Interviewer: How does a nanobody grip a surface where greasy leucines lie among charged side chains and exposed backbone? That is the problem at this site on an ABC transporter-related protein from Enterococcaceae.

The target sequence is: MIEVKNLEKKYEKRTILNDVSLEIISGKITVILVESGSGKSTLLNLLAGFDFDLPNVGEIFIENTNISKLNEEQRTKFRKGKIGFIFQDFMLFEDLTVEENLRMGAKFNLKDLNIVETNALIDETLELLGLIEKKKSYPEQLSGGQKQRVAIGRTLCTSPDFIFADEPTGALDSVNEEDILNIFSLINQKYETTLVLVTHSQRVAEAADEIIRIVDGKIYEEL

The starting nanobody is: QVQLVESGGGLVQAGGSLRLSCAASRRLVDFREMAWFRQAPGKEREFVAKILVRRGITTYGDSVKGRFTISRDKGKNTVYLQMDSLKPEDTAVYYCAALNDFPGEVGPSDVDYWGQGTQVTVSS

This is the structural model for those sequences.
């Protein structure tokens, strides 16, 4: 479970998040729907432990660890074993094949796996994503939807407890969006990974187990 | 407190089969790996099999590969060891083990939690 308590974040005197309190239930797909153009990446970076401008107010607990009190080295160590991140712009290594991109994920966190175990993990992941036929392809040979599947696969190869995704369908058409959401559903069901999708898309929000709305940096609660 | 409780041990003739179970007191996904070890009289604990809990990737010791199958049921918080084509050399106390990390090659010193063990005896 992730608990956020009275979180406030400011940049250059602008308040981006204002007294945000929320809970993310383990094993579920939660969509954080941000209806302004601000705050979504800020919230996601704070939750994932990437943003460390700490004069701000509030606390973030991930499975009873207060990550807001950790220094950068401690947060990096905490993320490595628990947290995966998916970016809107894929962030693939363009000079590496699909297989090689996934292998980097496994080597990042599961470096003690032998070669046989690592190859099995990669192949199982590619089968889940429907990309086994693209194993030797490079990212430039892929559609946008296929690139996003590779990015998901690389993250999944770290075997995370939590996956945070920043606008994971924002660069995709509606058909590819539905396919990616179905893949997230499969990942959640098969691996019990907690998924947190941050988006402005109402359609993405409709695929979630839980919806949290943030308007103008504040939690919006419907009556 | 983590508790691991093994069951399904017993006496079996050579060539027979047994299925061991290990019930965990917490969700299996709270661990990184689950494993089985065994200890024959006068010997050290020997790695038998492991499974990456979330991803289901399995690894076997050379002496059991092809005969034993590790699996898990996350809904029941239970790990299984299906032992087929049993040999007298498989006679041992079998221990369930849970690991908080991904050590790769798993030895007894990598185990964070042990079960109490269940006896398996394979007769000629």
């Amino acid at each position: 479970m992730i608990e956020v308590k009275n979180l406030e974040k400011k940049y250059e005197k602008r308040t981006i998040l204002n007294d945000v309190s929320l809970e993310i239930i383990s094993g579920k797909i939660t969509v954080i729907l941000v209806e302004s153009g601000s705050g979504k990446s800020t919230l996601l970076n704070l939750l994932a432990g990437f943003d460390f401008d700490l004069p701000n107010v509030g606390e973030i607990f991930i499975e009873n660890t207060n990550i807001s009190k950790l220094n950068e080295e401690q947060r990096t160590k905490f993320r490595k074993g628990k947290i995966g991140f998916i970016f809107q712009d894929f962030m693939l290594f363009e000079d590496l094949t699909v297989e090689e991109n996934l292998r980097m994920g496994a080597k990042f966190n599961l470096k003690d796996l032998n070669i046989v175990e690592t190859n099995a993990l990669i192949d199982e992941t590619l089968e889940l994503l429907g990309l086994i036929e693209k194993k030797k392809s490079y990212p430039e040979q892929l559609s946008g939807g296929q690139k996003q599947r590779v990015a998901i696969g690389r993250t999944l190869c770290t075997s995370p407890d939590f996956i945070f995704a920043d606008e994971p369908t924002g660069a995709l058409d509606s058909v590819n969006e539905e396919d990616i959401l179905n893949i997230f559903s499969l990942i959640n069901q098969k691996y019990e990974t907690t998924l947190v999708l941050v988006t402005h898309s109402q359609r993405v929000a409709e695929a979630a187990d839980e919806i949290i709305r943030i308007v103008d940096g504040k939690i919006y609660e419907e009556l | 407190q983590v508790q691991l409780v093994e069951s399904g041990g017993g006496l079996v003739q050579a060539g027979g089969s047994l299925r061991l179970s290990c019930a965990a007191s917490r969700r299996l996904v709270d661990f990184r790996e689950m494993a089985w070890f065994r200890q024959a009289p006068g010997k050290e604990r020997e790695f038998v099999a492991k499974i990456l809990v979330r991803r289901g990737i399995t690894t076997y010791g050379d002496s059991v590969k092809g005969r034993f199958t590790i699996s898990r049921d996350k809904g029941k918080n239970t790990v299984y060891l299906q032992m087929d084509s049993l040999k007298p050399e498989d006679t041992a106390v079998y221990y369930c083990a849970a690991l908080n990390d991904f050590p790769g090659e798993v030895g007894p010193s990598d185990v964070d939690y042990w079960g109490q063990g269940t006896q398996v005896t394979v007769s000629s």

Designer: Every structure and outcome here is a computed view of the interface, with nothing measured in a lab. Numbering runs sequentially along each chain, without an antibody scheme.

Interviewer: What does R55F do in the nanobody's CDR2?

Designer: R55 lies against target L121, L156 and Y191, salt-bridges E124, and hydrogen-bonds to T125, Y191 and the L156 backbone. The swap ranks about the same, so arginine stays. F55 rests on target L121, S159 and Y191, while binder R54 finds hydrogen bonds to S159 and P160, perhaps offsetting the losses.

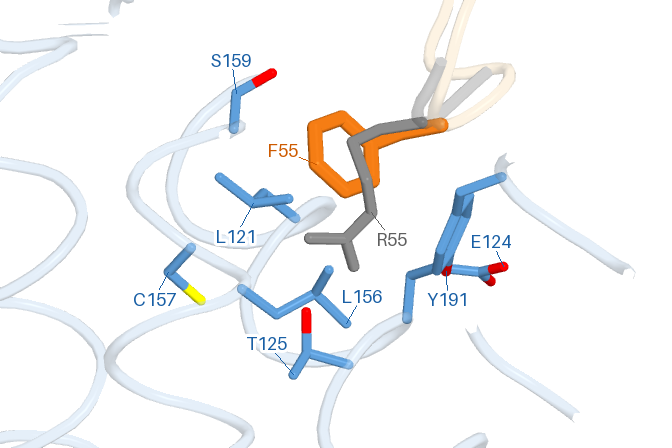
R55F, with the old side chain gray, the new one orange, and target residues including L121, E124 and Y191 blue. These views use one predicted model apiece and draw its polar contacts as dashes; a bond that most other predictions lack is treated as absent in the text.

Interviewer: And L52I with T59I, also in CDR2?

Designer: L52 touches target L113, and T59 packs against and hydrogen-bonds to E117. The pair is predicted to bind better and becomes the working design. I52 now meets target L110 and I59 covers L113. Matching nonpolar surfaces probably helps, though neither swap is isolated.

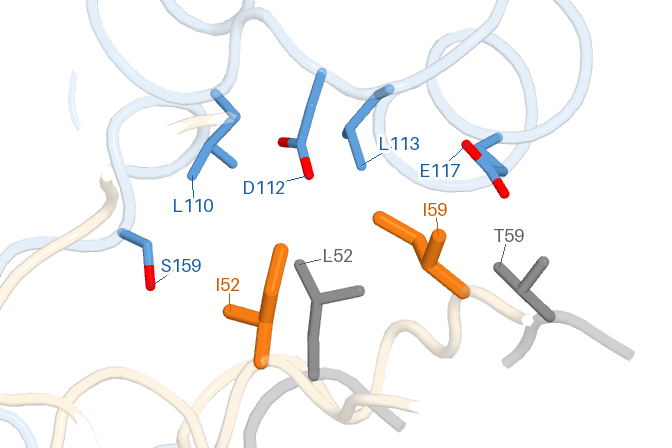
L52I and T59I near target L110, L113 and E117.

Interviewer: What about R32K in CDR1?

Designer: R32 salt-bridges target D161 and hydrogen-bonds to the G81 backbone, but presses against positive K82. Lysine ranks higher and is kept. It preserves both bonds, apparently with less repulsion from K82.

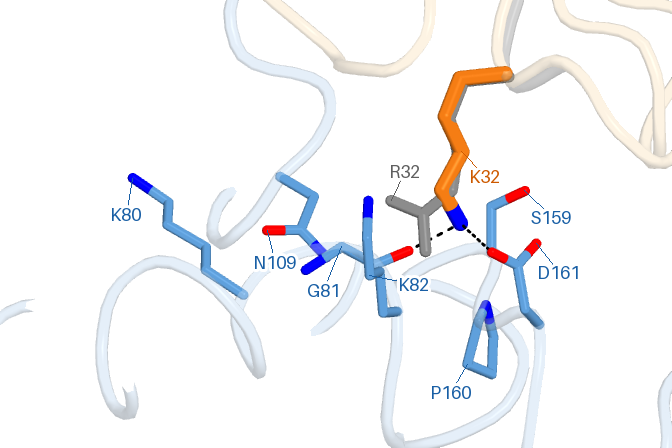
R32K beside target G81, K82 and D161.

Interviewer: And K32S at the same position?

Designer: K32 holds those bonds and leans on target K82. Serine is expected to reduce affinity sharply, so lysine remains. S32 makes no lasting contact, probably being too short, and has no charge to offer D161.

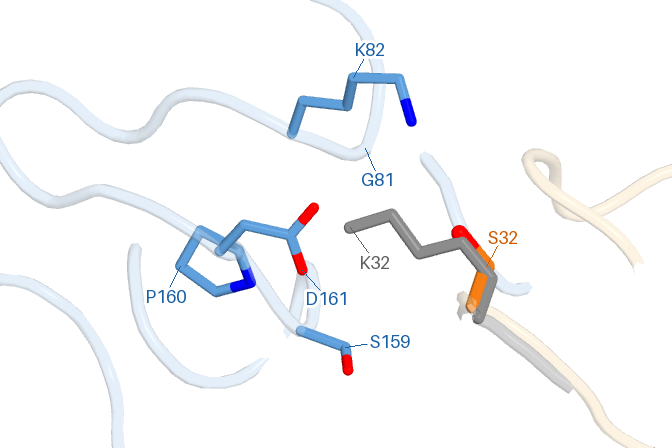
K32S with target G81, K82 and D161.

Interviewer: How does I57Y fare in CDR2?

Designer: I57 sits against target L113 and L121. The ranking is essentially unchanged, and isoleucine stays. Tyrosine packs and hydrogen-bonds along target A120, L121 and E124, so added contacts need not bring a gain.

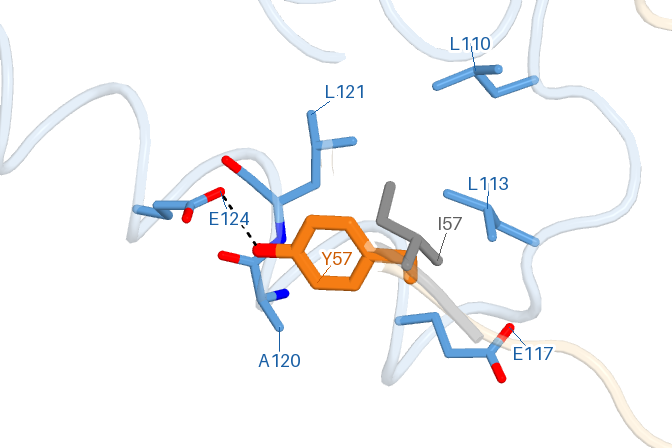
I57Y near target A120, L121 and E124.

Interviewer: This round pairs R27Q in CDR1 with K50N in CDR2. What happens?

Designer: R27 only grazes target S26 and E192, whereas K50 salt-bridges D112. The pair is predicted to bind worse and is dropped. Neither new residue holds a steady contact. The lost salt bridge is the likelier cause, though the effects cannot be separated.

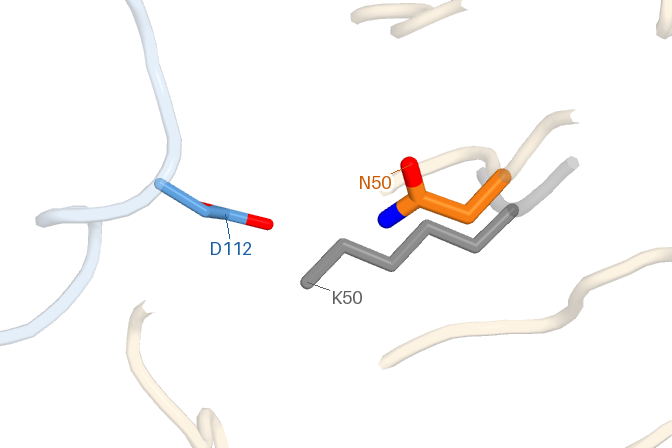
K50N beside target D112.

Interviewer: What of R54Y in CDR2 with E105H in CDR3?

Designer: R54 salt-bridges target D161 and hydrogen-bonds to the Y191 and E192 backbones, while E105 skims D112. This version ranks lower and is set aside. The nanobody docks differently, with Y54 at target L110, D112, L113 and S159, and H105 on V116. Losing arginine may release an anchor.

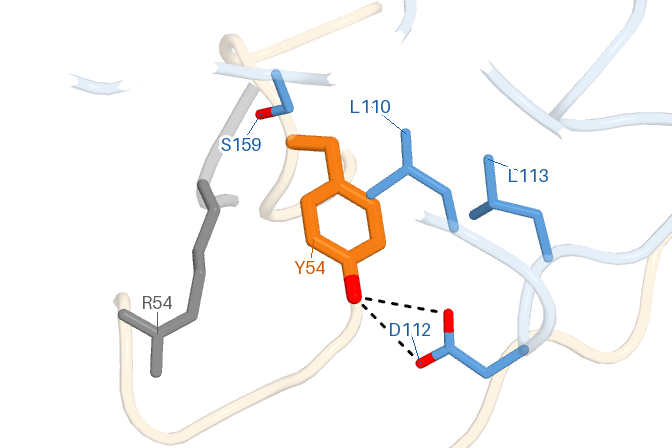
R54Y near target L110, D112, L113 and S159, with the old binder laid onto the new pose.

Interviewer: And R55W with D101E in CDR3?

Designer: R55 has its polar network around target E124, and D101 has no stable partner. Together the swaps are predicted to diminish binding, and neither is kept. W55 packs against target L121, E124, L156 and Y191, and E101 salt-bridges K82. However, binder R54 loses its bridge to D161, possibly disturbed by the bulky ring next door.

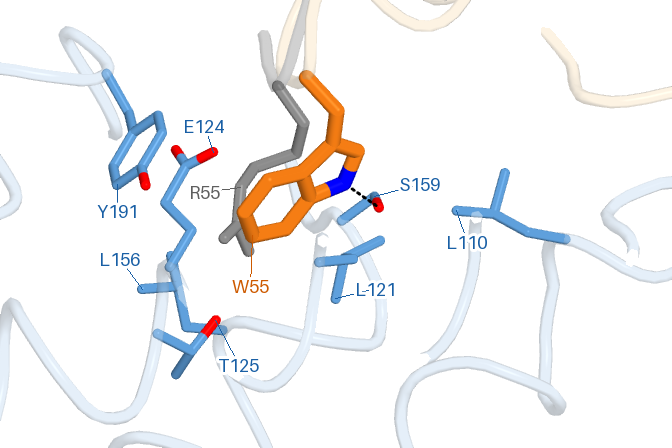
R55W among target L121, E124, L156 and Y191.

Interviewer: How about I52F with R54N?

Designer: I52 rests on target L110, and R54 ties D161 to the nearby backbone. The result ranks far worse and is discarded. F52 covers target L110 and L113, but N54 merely lies against Y191, and binder V29 and K74 lose their contacts with E192. A short, neutral amide probably cannot replace arginine's reach and charge.

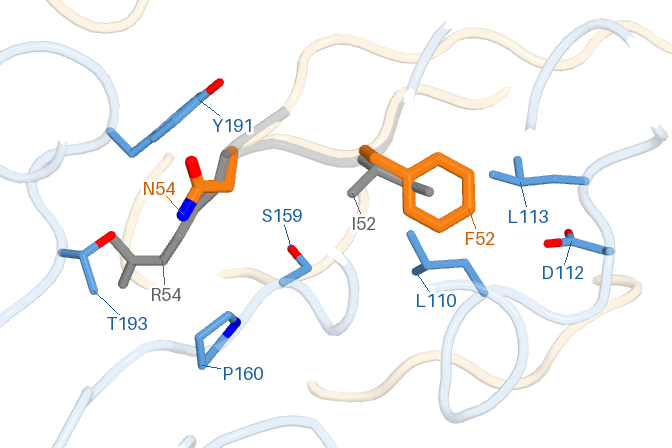
I52F and R54N near target L110, L113 and Y191.

Interviewer: What if R55W comes with D101N?

Designer: Again, R55 bridges to target E124 and D101 lacks a steady partner. This pair is predicted to bind far worse, so both originals stay. No reliable pose emerges, leaving no contacts to explain the drop.

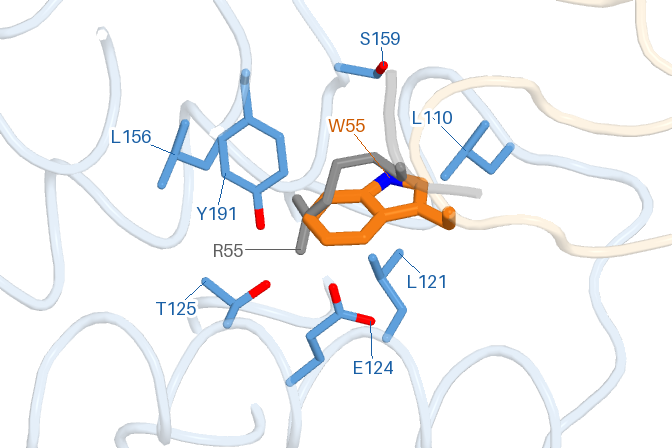
R55W with target L121, E124 and Y191.

Interviewer: And R54H alone?

Designer: R54 still holds target D161 and the Y191 and E192 backbones. Histidine is expected to reduce affinity greatly and is not adopted. It touches target S159 and Y191 and hydrogen-bonds to T193, but makes no salt bridge. This isolated swap suggests that arginine's length and charge matter here.

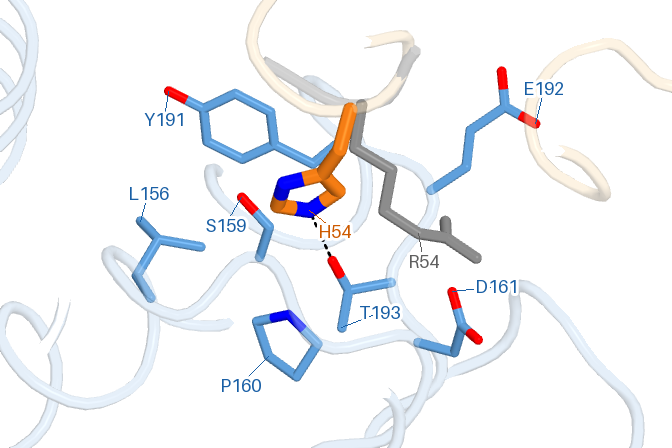
R54H among target D161, Y191, E192 and T193.

Interviewer: What do K50W and I59T do together?

Designer: K50 pairs with target D112, and I59 covers L113. The combination ranks far lower, leaving the working design intact. W50 lies on target K111 and L113, and T59 regains E117, while binder I52 and I57 lose contacts with target leucines. Trading a charge pair for bulk is a plausible cause.

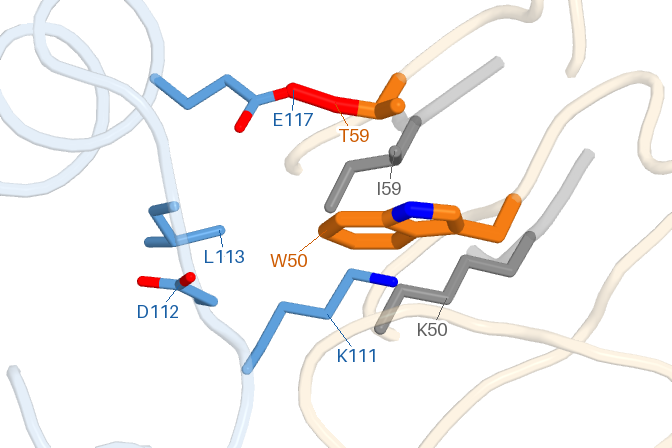
K50W and I59T beside target K111, D112, L113 and E117.

Interviewer: In CDR3, what about F102D with G104A?

Designer: F102 nestles against target G81, N109, L110 and S159, while G104 brushes D112. The swaps are predicted to diminish binding severely and are dropped. D102 only grazes target N109, and A104 still brushes D112, which points to lost aromatic packing.

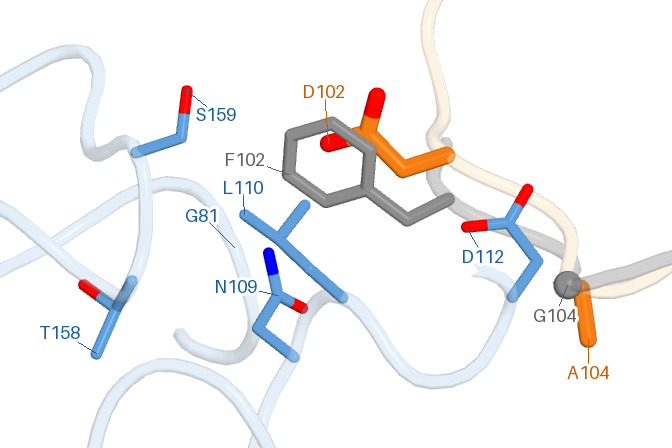
F102D and G104A near target N109, L110, D112 and S159.

Interviewer: And G104I by itself?

Designer: G104 has just that glancing contact with target D112. Isoleucine is expected to enhance affinity and joins the working design. It only skims target K111 and D112, and binder E33 comes near like-charged D112, so the contacts do not explain the gain.

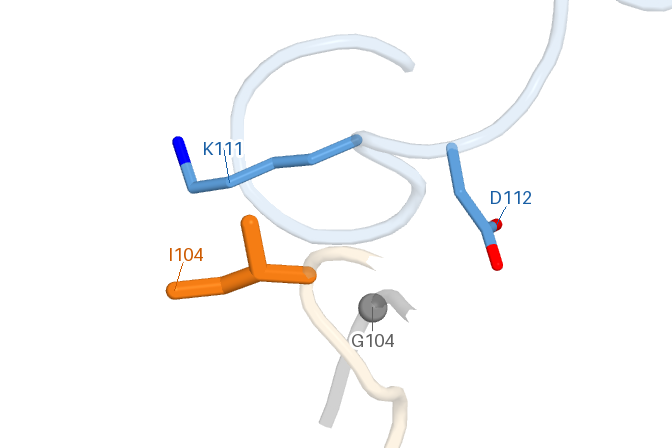
G104I beside target K111 and D112.

Interviewer: How does I59T fare with F102Y?

Designer: I59 now touches target L113 and E117, and F102 lies on N109, L110 and S159. The pair is predicted to boost binding, and both are kept. T59 hydrogen-bonds to target E117, and binder I52 adds contact with L113. Y102 retains the ring packing, reaches target G81, and hydrogen-bonds to the side chain and backbone of S159. Adding polar bonds while preserving packing may explain it, but neither swap earns sole credit.

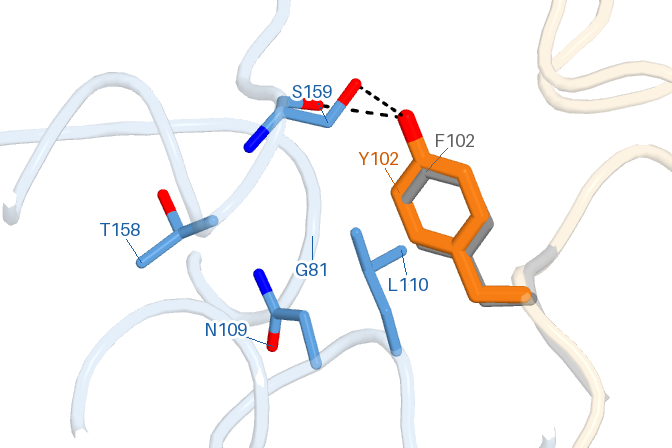
F102Y among target G81, N109, L110 and S159.

Interviewer: Which design is best overall?

Designer: That one, which ranks far better than the start and has a confidently predicted interface. It carries R32K, L52I, F102Y and G104I, with position 59 back to threonine.

Its sequence is: QVQLVESGGGLVQAGGSLRLSCAASRRLVDFKEMAWFRQAPGKEREFVAKIIVRRGITTYGDSVKGRFTISRDKGKNTVYLQMDSLKPEDTAVYYCAALNDYPIEVGPSDVDYWGQGTQVTVSS

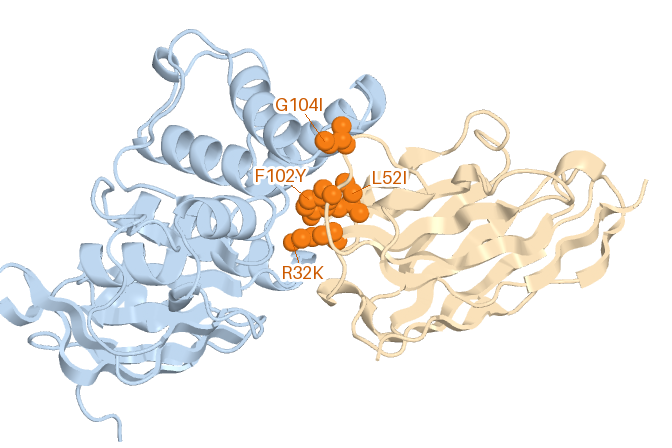
The final complex, with the target pale blue, the binder pale orange and side chains that differ from the start as orange spheres.

Interviewer: So what does this target want from a binder?

Designer: The predictions favor long, positive side chains facing its acids: most clearly binder R54 and K32 at target D161, and probably K50 at D112. They also favor an aromatic ring at binder 102, and nonpolar packing from I52 and I57 over the target's leucines. Isoleucine is preferred to glycine at 104, for unclear reasons. Binder position 55 accepts arginine or phenylalanine, 57 tolerates tyrosine, and both threonine and isoleucine at 59 appear in improved designs.

The predictions argue against replacing R54 or shrinking K32 to serine. Less certainly, since these swaps come in pairs, they disfavor asparagine at 50, tryptophan at 50 or 55, and aspartate at 102.